# Changing a nanobody against Piso0_005737

The target is the Piso0_005737 protein of Pichia sorbitophila, or possibly one domain of it: MILTCRSLDPQYVMRNETQVKSLEIDEVTWQAIITASLRKLYGIFGEASHFDLVQVFNNDPRLQAIIRIHYADESKFINSLMAYTFKLNRFTGGDIEASSHVKVIEILPD

The starting nanobody, numbered sequentially rather than by an antibody scheme: QVQLVESGGGLVQAGDSLRLSCAASGLTSNILVMGWFRQAPGREREFVASIVLIVDRTYGTDSVKGRFAISRDNAKNTMYLQMNSLKPEDTAVYYCAADDIDNTGSDWRYWGQGTQVTVSS

Modelled complex:
Amino acid sequence: MILTCRSLDPQYVMRNETQVKSLEIDEVTWQAIITASLRKLYGIFGEASHFDLVQVFNNDPRLQAIIRIHYADESKFINSLMAYTFKLNRFTGGDIEASSHVKVIEILPD
Amino acid sequence: QVQLVESGGGLVQAGDSLRLSCAASGLTSNILVMGWFRQAPGREREFVASIVLIVDRTYGTDSVKGRFAISRDNAKNTMYLQMNSLKPEDTAVYYCAADDIDNTGSDWRYWGQGTQVTVSS
């Protein structure tokens, strides 16, 4: 799966453009976001789902990640990621609020 | 219900160390993050440090980086803020806070009552 993190509030992004453009999401932060998404929809059983964080991109492309999952878990991950809206600074720290969600860009065959 | 109680504040001299504690009760698996905020008289409340519970990762604001350290003891449901090399500008009421994975609002959902830290020159 190829994932991206996007803001749901374009007016907030316009007001805080410099800070939003400098945001980075590292490997540990991606793991936290994905795990929280799984926990929110599926509880402890969701949180226990295995995935490999293969690569993280913060420059070109921005705010993307590649994960590897078991093919049988595809719907579980899609449903969890689509259903979770969050404040990004809860995962990255700081004062800047950005309502965000994860979008699945592409699902590649292994 | 989530309850947070701060302790360990007091009056100290510049250069001293102080450790704040936040005793938490009623924590659920939905609690995503815990942290510390502070508010000096006549100023807005500001973020100090946080710990993301899922991955045990910490963050701290630039003005305290290298001086303050956040940690937790899972067995006691207690979060700590170790404050070293204290300065008079660190004088504030310090608040323990927590937020859950469901909160989409701007403010964190759970707050303690605060503990006063006063640093004299």

Every structure here is computed, and every verdict on binding is a prediction drawn from a modelled interface, not a measurement.

## R57M/I101Q

The first variant is R57M/I101Q, and the predicted verdict is strongly destabilizing for binding. In the starting design, CDR2 residue R57 forms a salt bridge with target D26 and rests against V28, while I101 in CDR3 nestles against target R39, K40 and Y84.

Methionine removes the charge and glutamine makes a greasy contact polar. Either could explain why the variant cannot be placed reliably on the target. The starting design remains the template, the best design so far and the base for the next change.

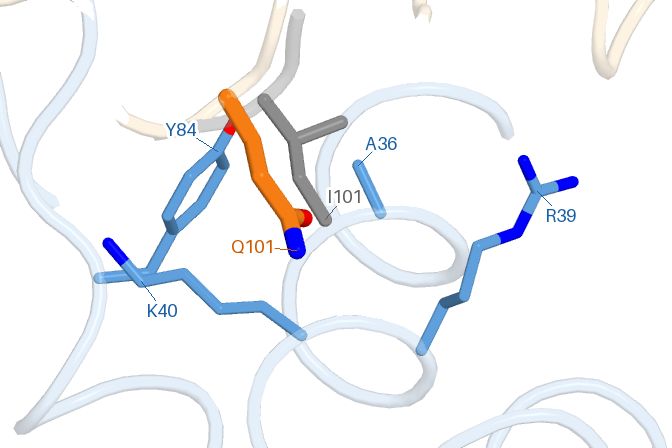
I101Q overlaid on the earlier pose near target R39, K40 and Y84, with the old side chain gray, the new one orange and target residues blue. The close-ups each come from a single predicted structure, whose polar contacts are dashed; the text counts only contacts that most of the models share.

## L32Y/D99T

With L32Y/D99T, the binder is predicted to fall far short of the template. L32 in CDR1 touches target F91, and D99 in CDR3 forms a salt bridge with the neighboring R90. Tyrosine adds bulk, and threonine cannot supply the negative charge. No dependable pose emerges, and both changes are dropped.

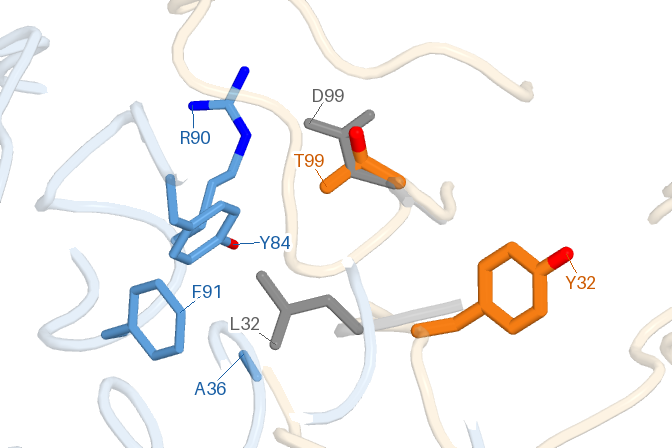
L32Y/D99T overlaid on the earlier pose, beside target R90 and F91.

## V33D/Y59Q

Here's what V33D/Y59Q does: it sharply lowers predicted affinity. V33 in CDR1 lies against target R90. Y59 in CDR2 covers target F91, T92 and G93 and hydrogen-bonds to the F91 backbone.

Aspartate near arginine sounds attractive, but burying a charge is costly, and glutamine gives up the ring's flat surface. With the binding mode uncertain, these remain guesses. The template stays.

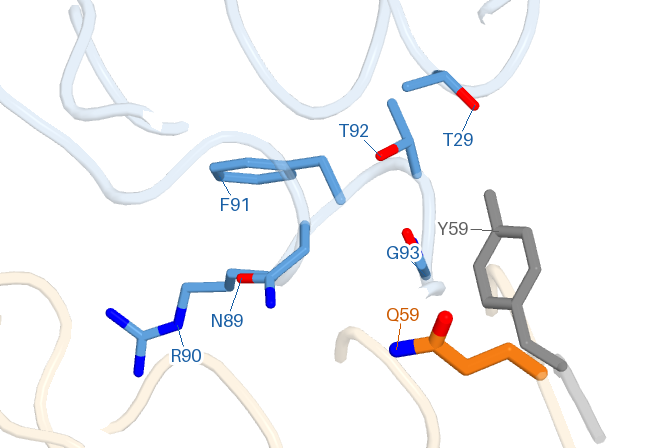
Y59Q with target T29, F91, T92 and G93.

## I101L/W108Y

The predicted verdict on I101L/W108Y is stabilizing for binding. L101 keeps isoleucine's contacts with target R39 and K40 and its backbone hydrogen bond to Y84, though it no longer leans on Y84. Y108, also in CDR3, lies against target R90 as tryptophan did, and binder D107 gains a backbone hydrogen bond to that arginine.

Both changes preserve side-chain character and may let the loop settle better, though neither can be credited alone. This variant becomes the template.

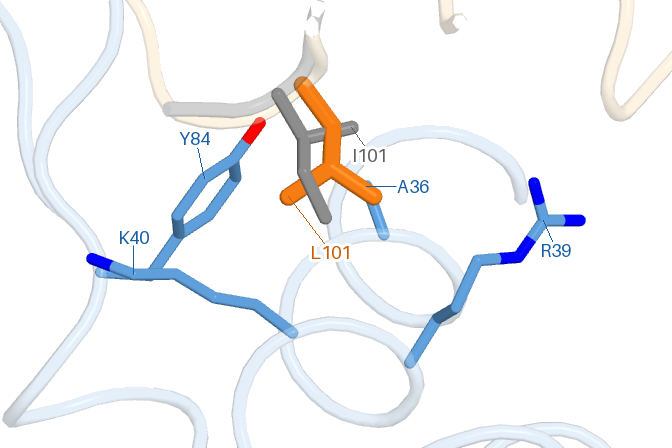
I101L among target A36, R39, K40 and Y84.

## Y108H

On its own, Y108H leaves the binder far behind the template in predicted binding, with no trustworthy pose. Histidine is smaller and more polar than tyrosine or tryptophan, both of which sit against target R90. The arginine probably benefits from a broad, electron-rich ring beside it. Y108 stays.

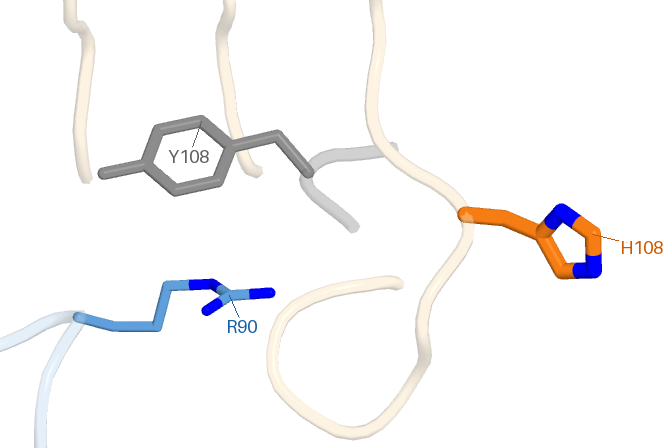
Y108H overlaid on the earlier pose, next to target R90.

## I31F/S106T

The pair I31F/S106T lowers predicted affinity. I31 in CDR1 only grazes target R39, and phenylalanine finds no lasting contact. In CDR3, T106 keeps serine's backbone hydrogen bond to target R90 and adds a contact with E97.

Elsewhere, binder L101 reaches target A36 but loses its hydrogen bond to Y84, while binder D102 and T104 come away from target K40 and T85. That loosening of CDR3 may outweigh the gains, and neither change is kept.

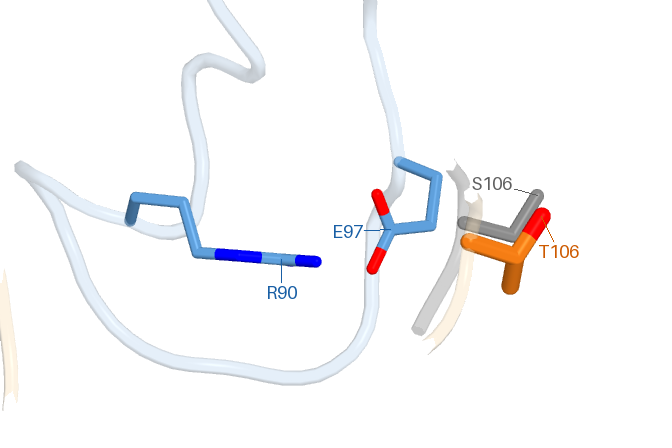
S106T beside target R90 and E97.

## I54L

The single change I54L is predicted to destabilize binding. I54 in CDR2 fits against T35, A36 and R39 on a target helix, whereas leucine touches A32 instead.

The binder shifts, gaining contacts with target R39, G94 and D95, but V55, R57 and Y59 lose their respective contacts with target A32, V28 and T29. Since leucine and isoleucine are the same size, the helix appears sensitive to shape. The template keeps I54.

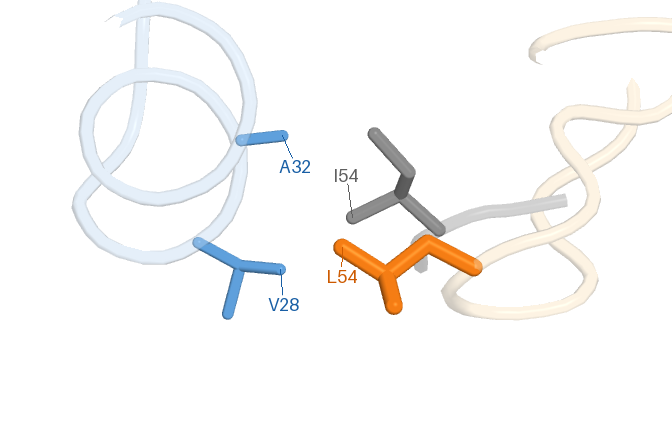
I54L near target V28 and A32, with the old binder overlaid on the new pose.

## R57Y/S106D

Carrying R57Y/S106D, the binder is expected to underperform the template badly. Tyrosine cannot replace R57's salt bridge to target D26. S106 bonds to target R90 through the backbone, so aspartate is not needed for that link, and it brings a negative charge near target E97. Either could account for the lack of a reliable pose. Both are discarded.

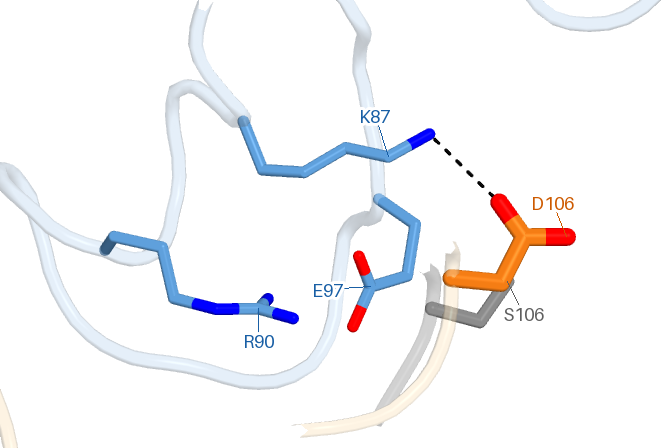
S106D with target K87, R90 and E97.

## D102Y/D107Y

Here's the effect of D102Y/D107Y in CDR3: predicted affinity drops steeply. Y102 still touches target K40, but Y107 merely brushes R90, where aspartate made a backbone hydrogen bond.

The binder gains contacts at target G94 and D95, while its I54 and V55 lose contacts with the helix at A32, A36 and R39. Removing negative charge beside a basic surface may hurt, as may the added bulk. The template is unchanged.

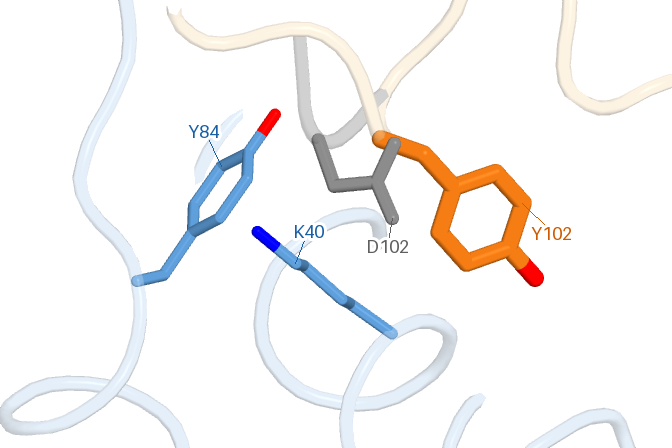
D102Y beside target K40 and Y84.

## S29Y

For S29Y in CDR1, the computed verdict is stabilizing. Serine offers only a backbone hydrogen bond to target R39. Tyrosine keeps it, lays its ring against target R39 and I44, and hydrogen-bonds to E47.

This change stands alone, so it earns the credit. The ring probably helps by covering nonpolar surface while its hydroxyl finds an acidic partner. Y29 joins the template.

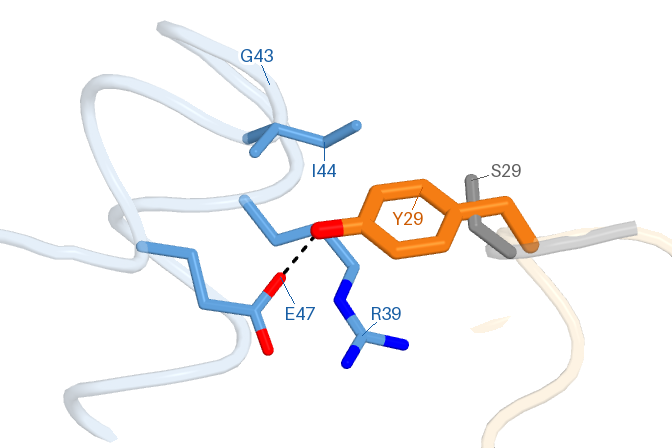
S29Y with target R39, G43, I44 and E47.

## L32R/Y108T

Next comes L32R/Y108T, predicted to perform far below the template. Arginine replaces the leucine that touches target F91, putting positive charge near target R39 and R90. Threonine removes the ring that rests on R90. Both look unfavorable, but without a credible pose their effects cannot be separated. Neither carries forward.

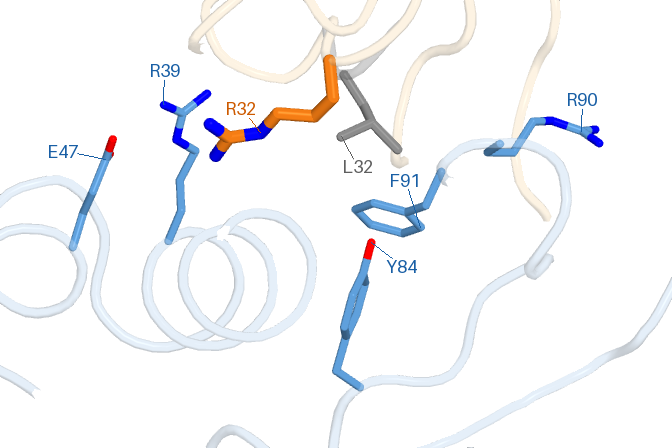
L32R overlaid on the earlier pose, near target R39, R90 and F91.

## R57Y/D99Q

Introducing R57Y/D99Q greatly lowers expected affinity. The template's R57 pairs with target D26 and its D99 with target R90. Tyrosine and glutamine can form hydrogen bonds, but neither preserves a salt bridge. The modelled complex becomes uncertain, consistent with these charge pairs helping to orient the binder. The template stands.

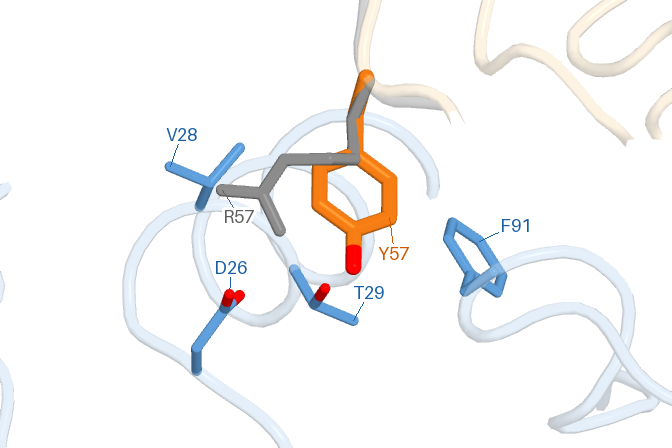
R57Y overlaid on the earlier pose, near target D26, V28 and T29.

## L32I/Y59H

The verdict for L32I/Y59H is a predicted stabilization of binding. I32 touches target F91, as leucine did. H59 gives up tyrosine's hydrogen bond to target T29 and its close fit against F91. It still covers T92 and G93 and bonds to the F91 backbone, and it adds a bond to the T92 backbone. Binder L101 also settles against target Y84.

The compact, polar ring may suit this exposed backbone, although L32I could contribute too. Both changes enter the template.

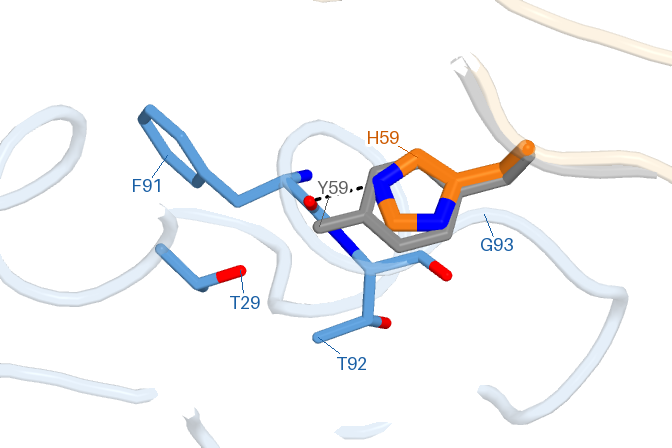
Y59H beside target T29, F91, T92 and G93.

## S50T/I54V

With S50T/I54V in CDR2, the binder is predicted to underperform the template. Position 50 only skims target G93, whether serine or threonine. V54 keeps isoleucine's contacts with target A32 and T35 but no longer reaches A36, while binder D102 regains contact with target K40. The shorter valine plausibly underfills its place on the helix, though the threonine may also matter. Both are set aside.

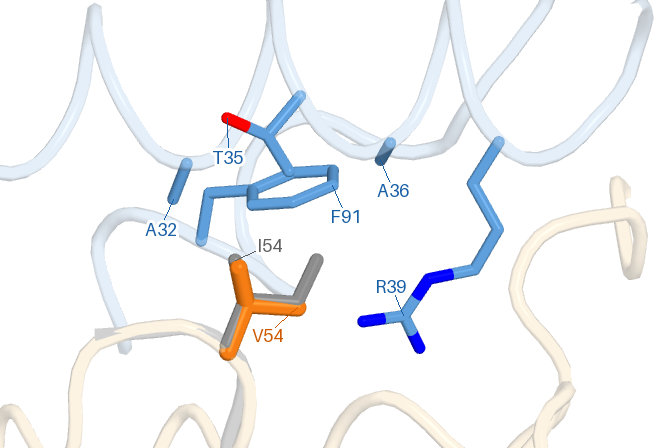
I54V with target A32, T35 and A36.

## V52W/I54V

Here's what V52W/I54V does to the binder: it cuts predicted affinity severely. V52 in CDR2 sits against target F91, and I54 against target A32, T35 and A36. This time no convincing pose is found. Because the previous variant kept one with V54, the bulky tryptophan is the likelier culprit, perhaps crowding F91. The template holds.

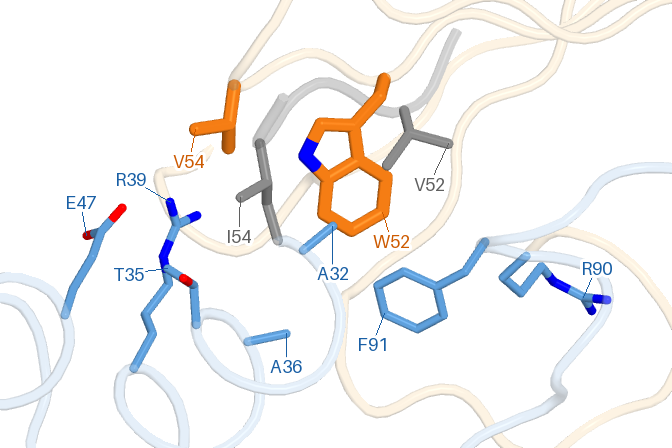
V52W/I54V near target A32, T35, A36 and F91.

## V52I/D99G

V52I/D99G is predicted to be heavily destabilizing. I52 preserves valine's contact with target F91, but G99 has no side chain to make the salt bridge to R90 and keeps no stable contact.

CDR3 rearranges: G105 and S106 lose their backbone bonds to target R90 and Y108 leaves it, while binder D100 and D102 bond to it instead. This suggests that D99 helps organize the loop around the arginine, though V52I is not tested separately. Neither change stays.

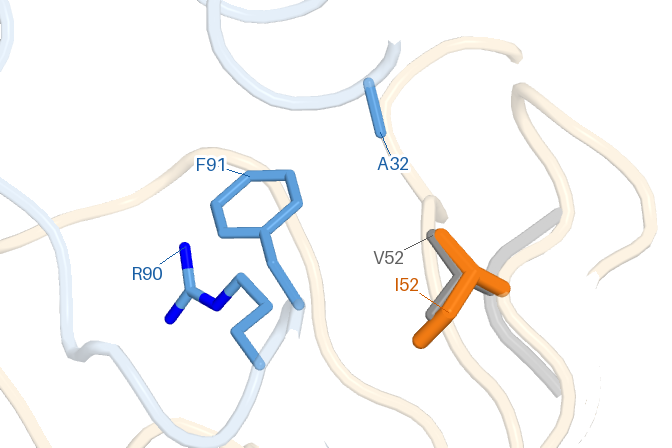
V52I beside target A32, R90 and F91.

## L101F/Y108L

The L101F/Y108L binder trails the template by a wide predicted margin. F101 touches target R39, K40 and Y84 just as leucine did, and L108 still meets R90. Binder Y29 gains a hydrogen bond to the target I44 backbone, while D107 and framework residue F47 lose backbone bonds to target R90 and D95, respectively.

These modest shifts do not readily explain so large a drop, though losing the ring beside R90 may contribute. The variant is dropped.

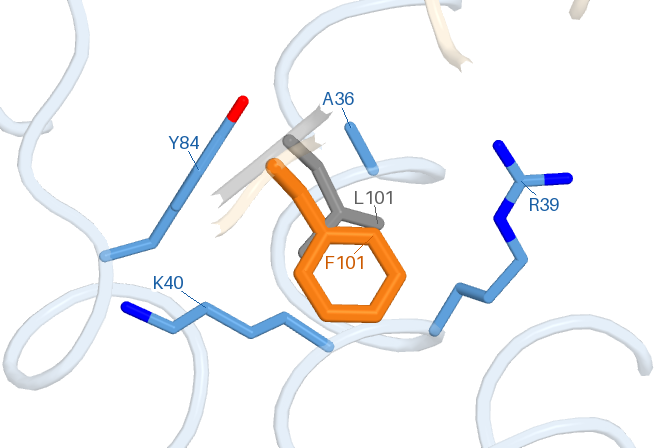
L101F among target A36, R39, K40 and Y84.

## V33D/R57Y

Combining V33D/R57Y sends predicted affinity far down and leaves the pose unresolved. Aspartate replaces a nonpolar contact with target R90, and tyrosine removes the salt bridge to target D26. Each has appeared in other much weaker designs, but always with a partner, so the blame cannot be assigned. The template keeps V33 and R57.

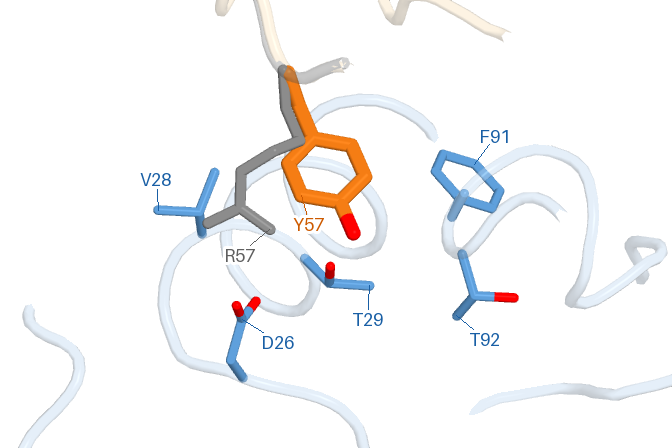
R57Y overlaid on the earlier pose, with target D26, V28 and F91.

## D107I/Y108F

On D107I/Y108F, the predicted verdict is destabilizing. I107 retains aspartate's backbone hydrogen bond to target R90, and F108 rests against it as tyrosine did. Binder S106 loses its own bond to R90, while D102 gains contact with target K40.

The loss is milder than in variants with histidine, threonine or leucine at 108, which fits a preference for a large aromatic ring. The missing hydroxyl or the missing charge may explain the shortfall. Neither change is kept.

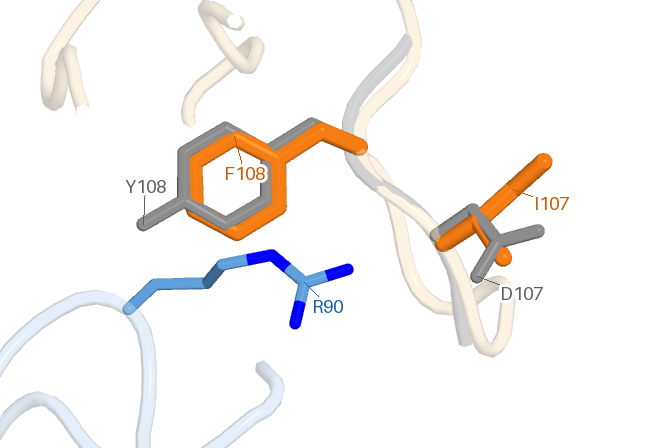
D107I/Y108F next to target R90.

## The resulting design

The best design overall carries S29Y/L32I/Y59H/I101L/W108Y. It has a confidently modelled interface and is predicted to bind far better than the starting nanobody.

Its sequence is: QVQLVESGGGLVQAGDSLRLSCAASGLTYNIIVMGWFRQAPGREREFVASIVLIVDRTHGTDSVKGRFAISRDNAKNTMYLQMNSLKPEDTAVYYCAADDLDNTGSDYRYWGQGTQVTVSS

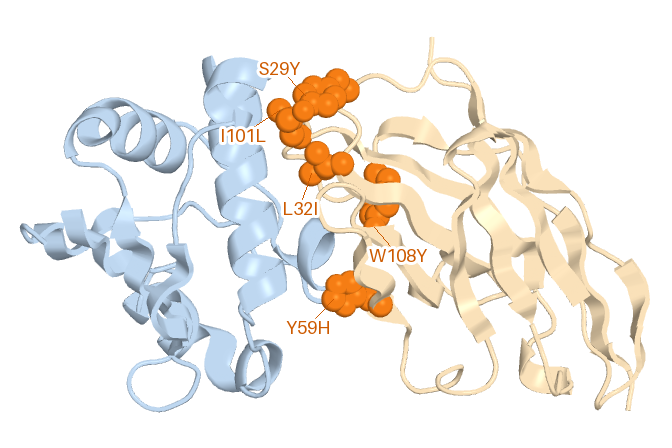
The whole final complex, with the target pale blue, the binder pale orange and the side chains that differ from the start as orange spheres.

## What this target wants

The predictions favor a binder that surrounds target R90. That means aspartate at binder position 99 for the salt bridge, tyrosine at 108, valine at 33, and a CDR3 shaped to offer backbone hydrogen bonds from 105 to 107. Next door, target F91 suits modest aliphatic side chains such as binder I32 and V52, while binder H59 bonds to the F91 and T92 backbone.

Along the target helix running from V28 to K40, the predictions favor fitted nonpolar side chains: binder I54, V55 and L101. Binder R57 supplies a positive partner for target D26, and tyrosine at binder position 29 extends the interface to target I44 and E47.

They argue against removing either salt bridge, putting bulk or charge beside target F91, trading the ring at 108 for something smaller, or reshaping I54. The evidence is clearest for binder positions 29, 54 and 108, which were each changed alone. The other preferences are inferred from paired changes and modelled contacts.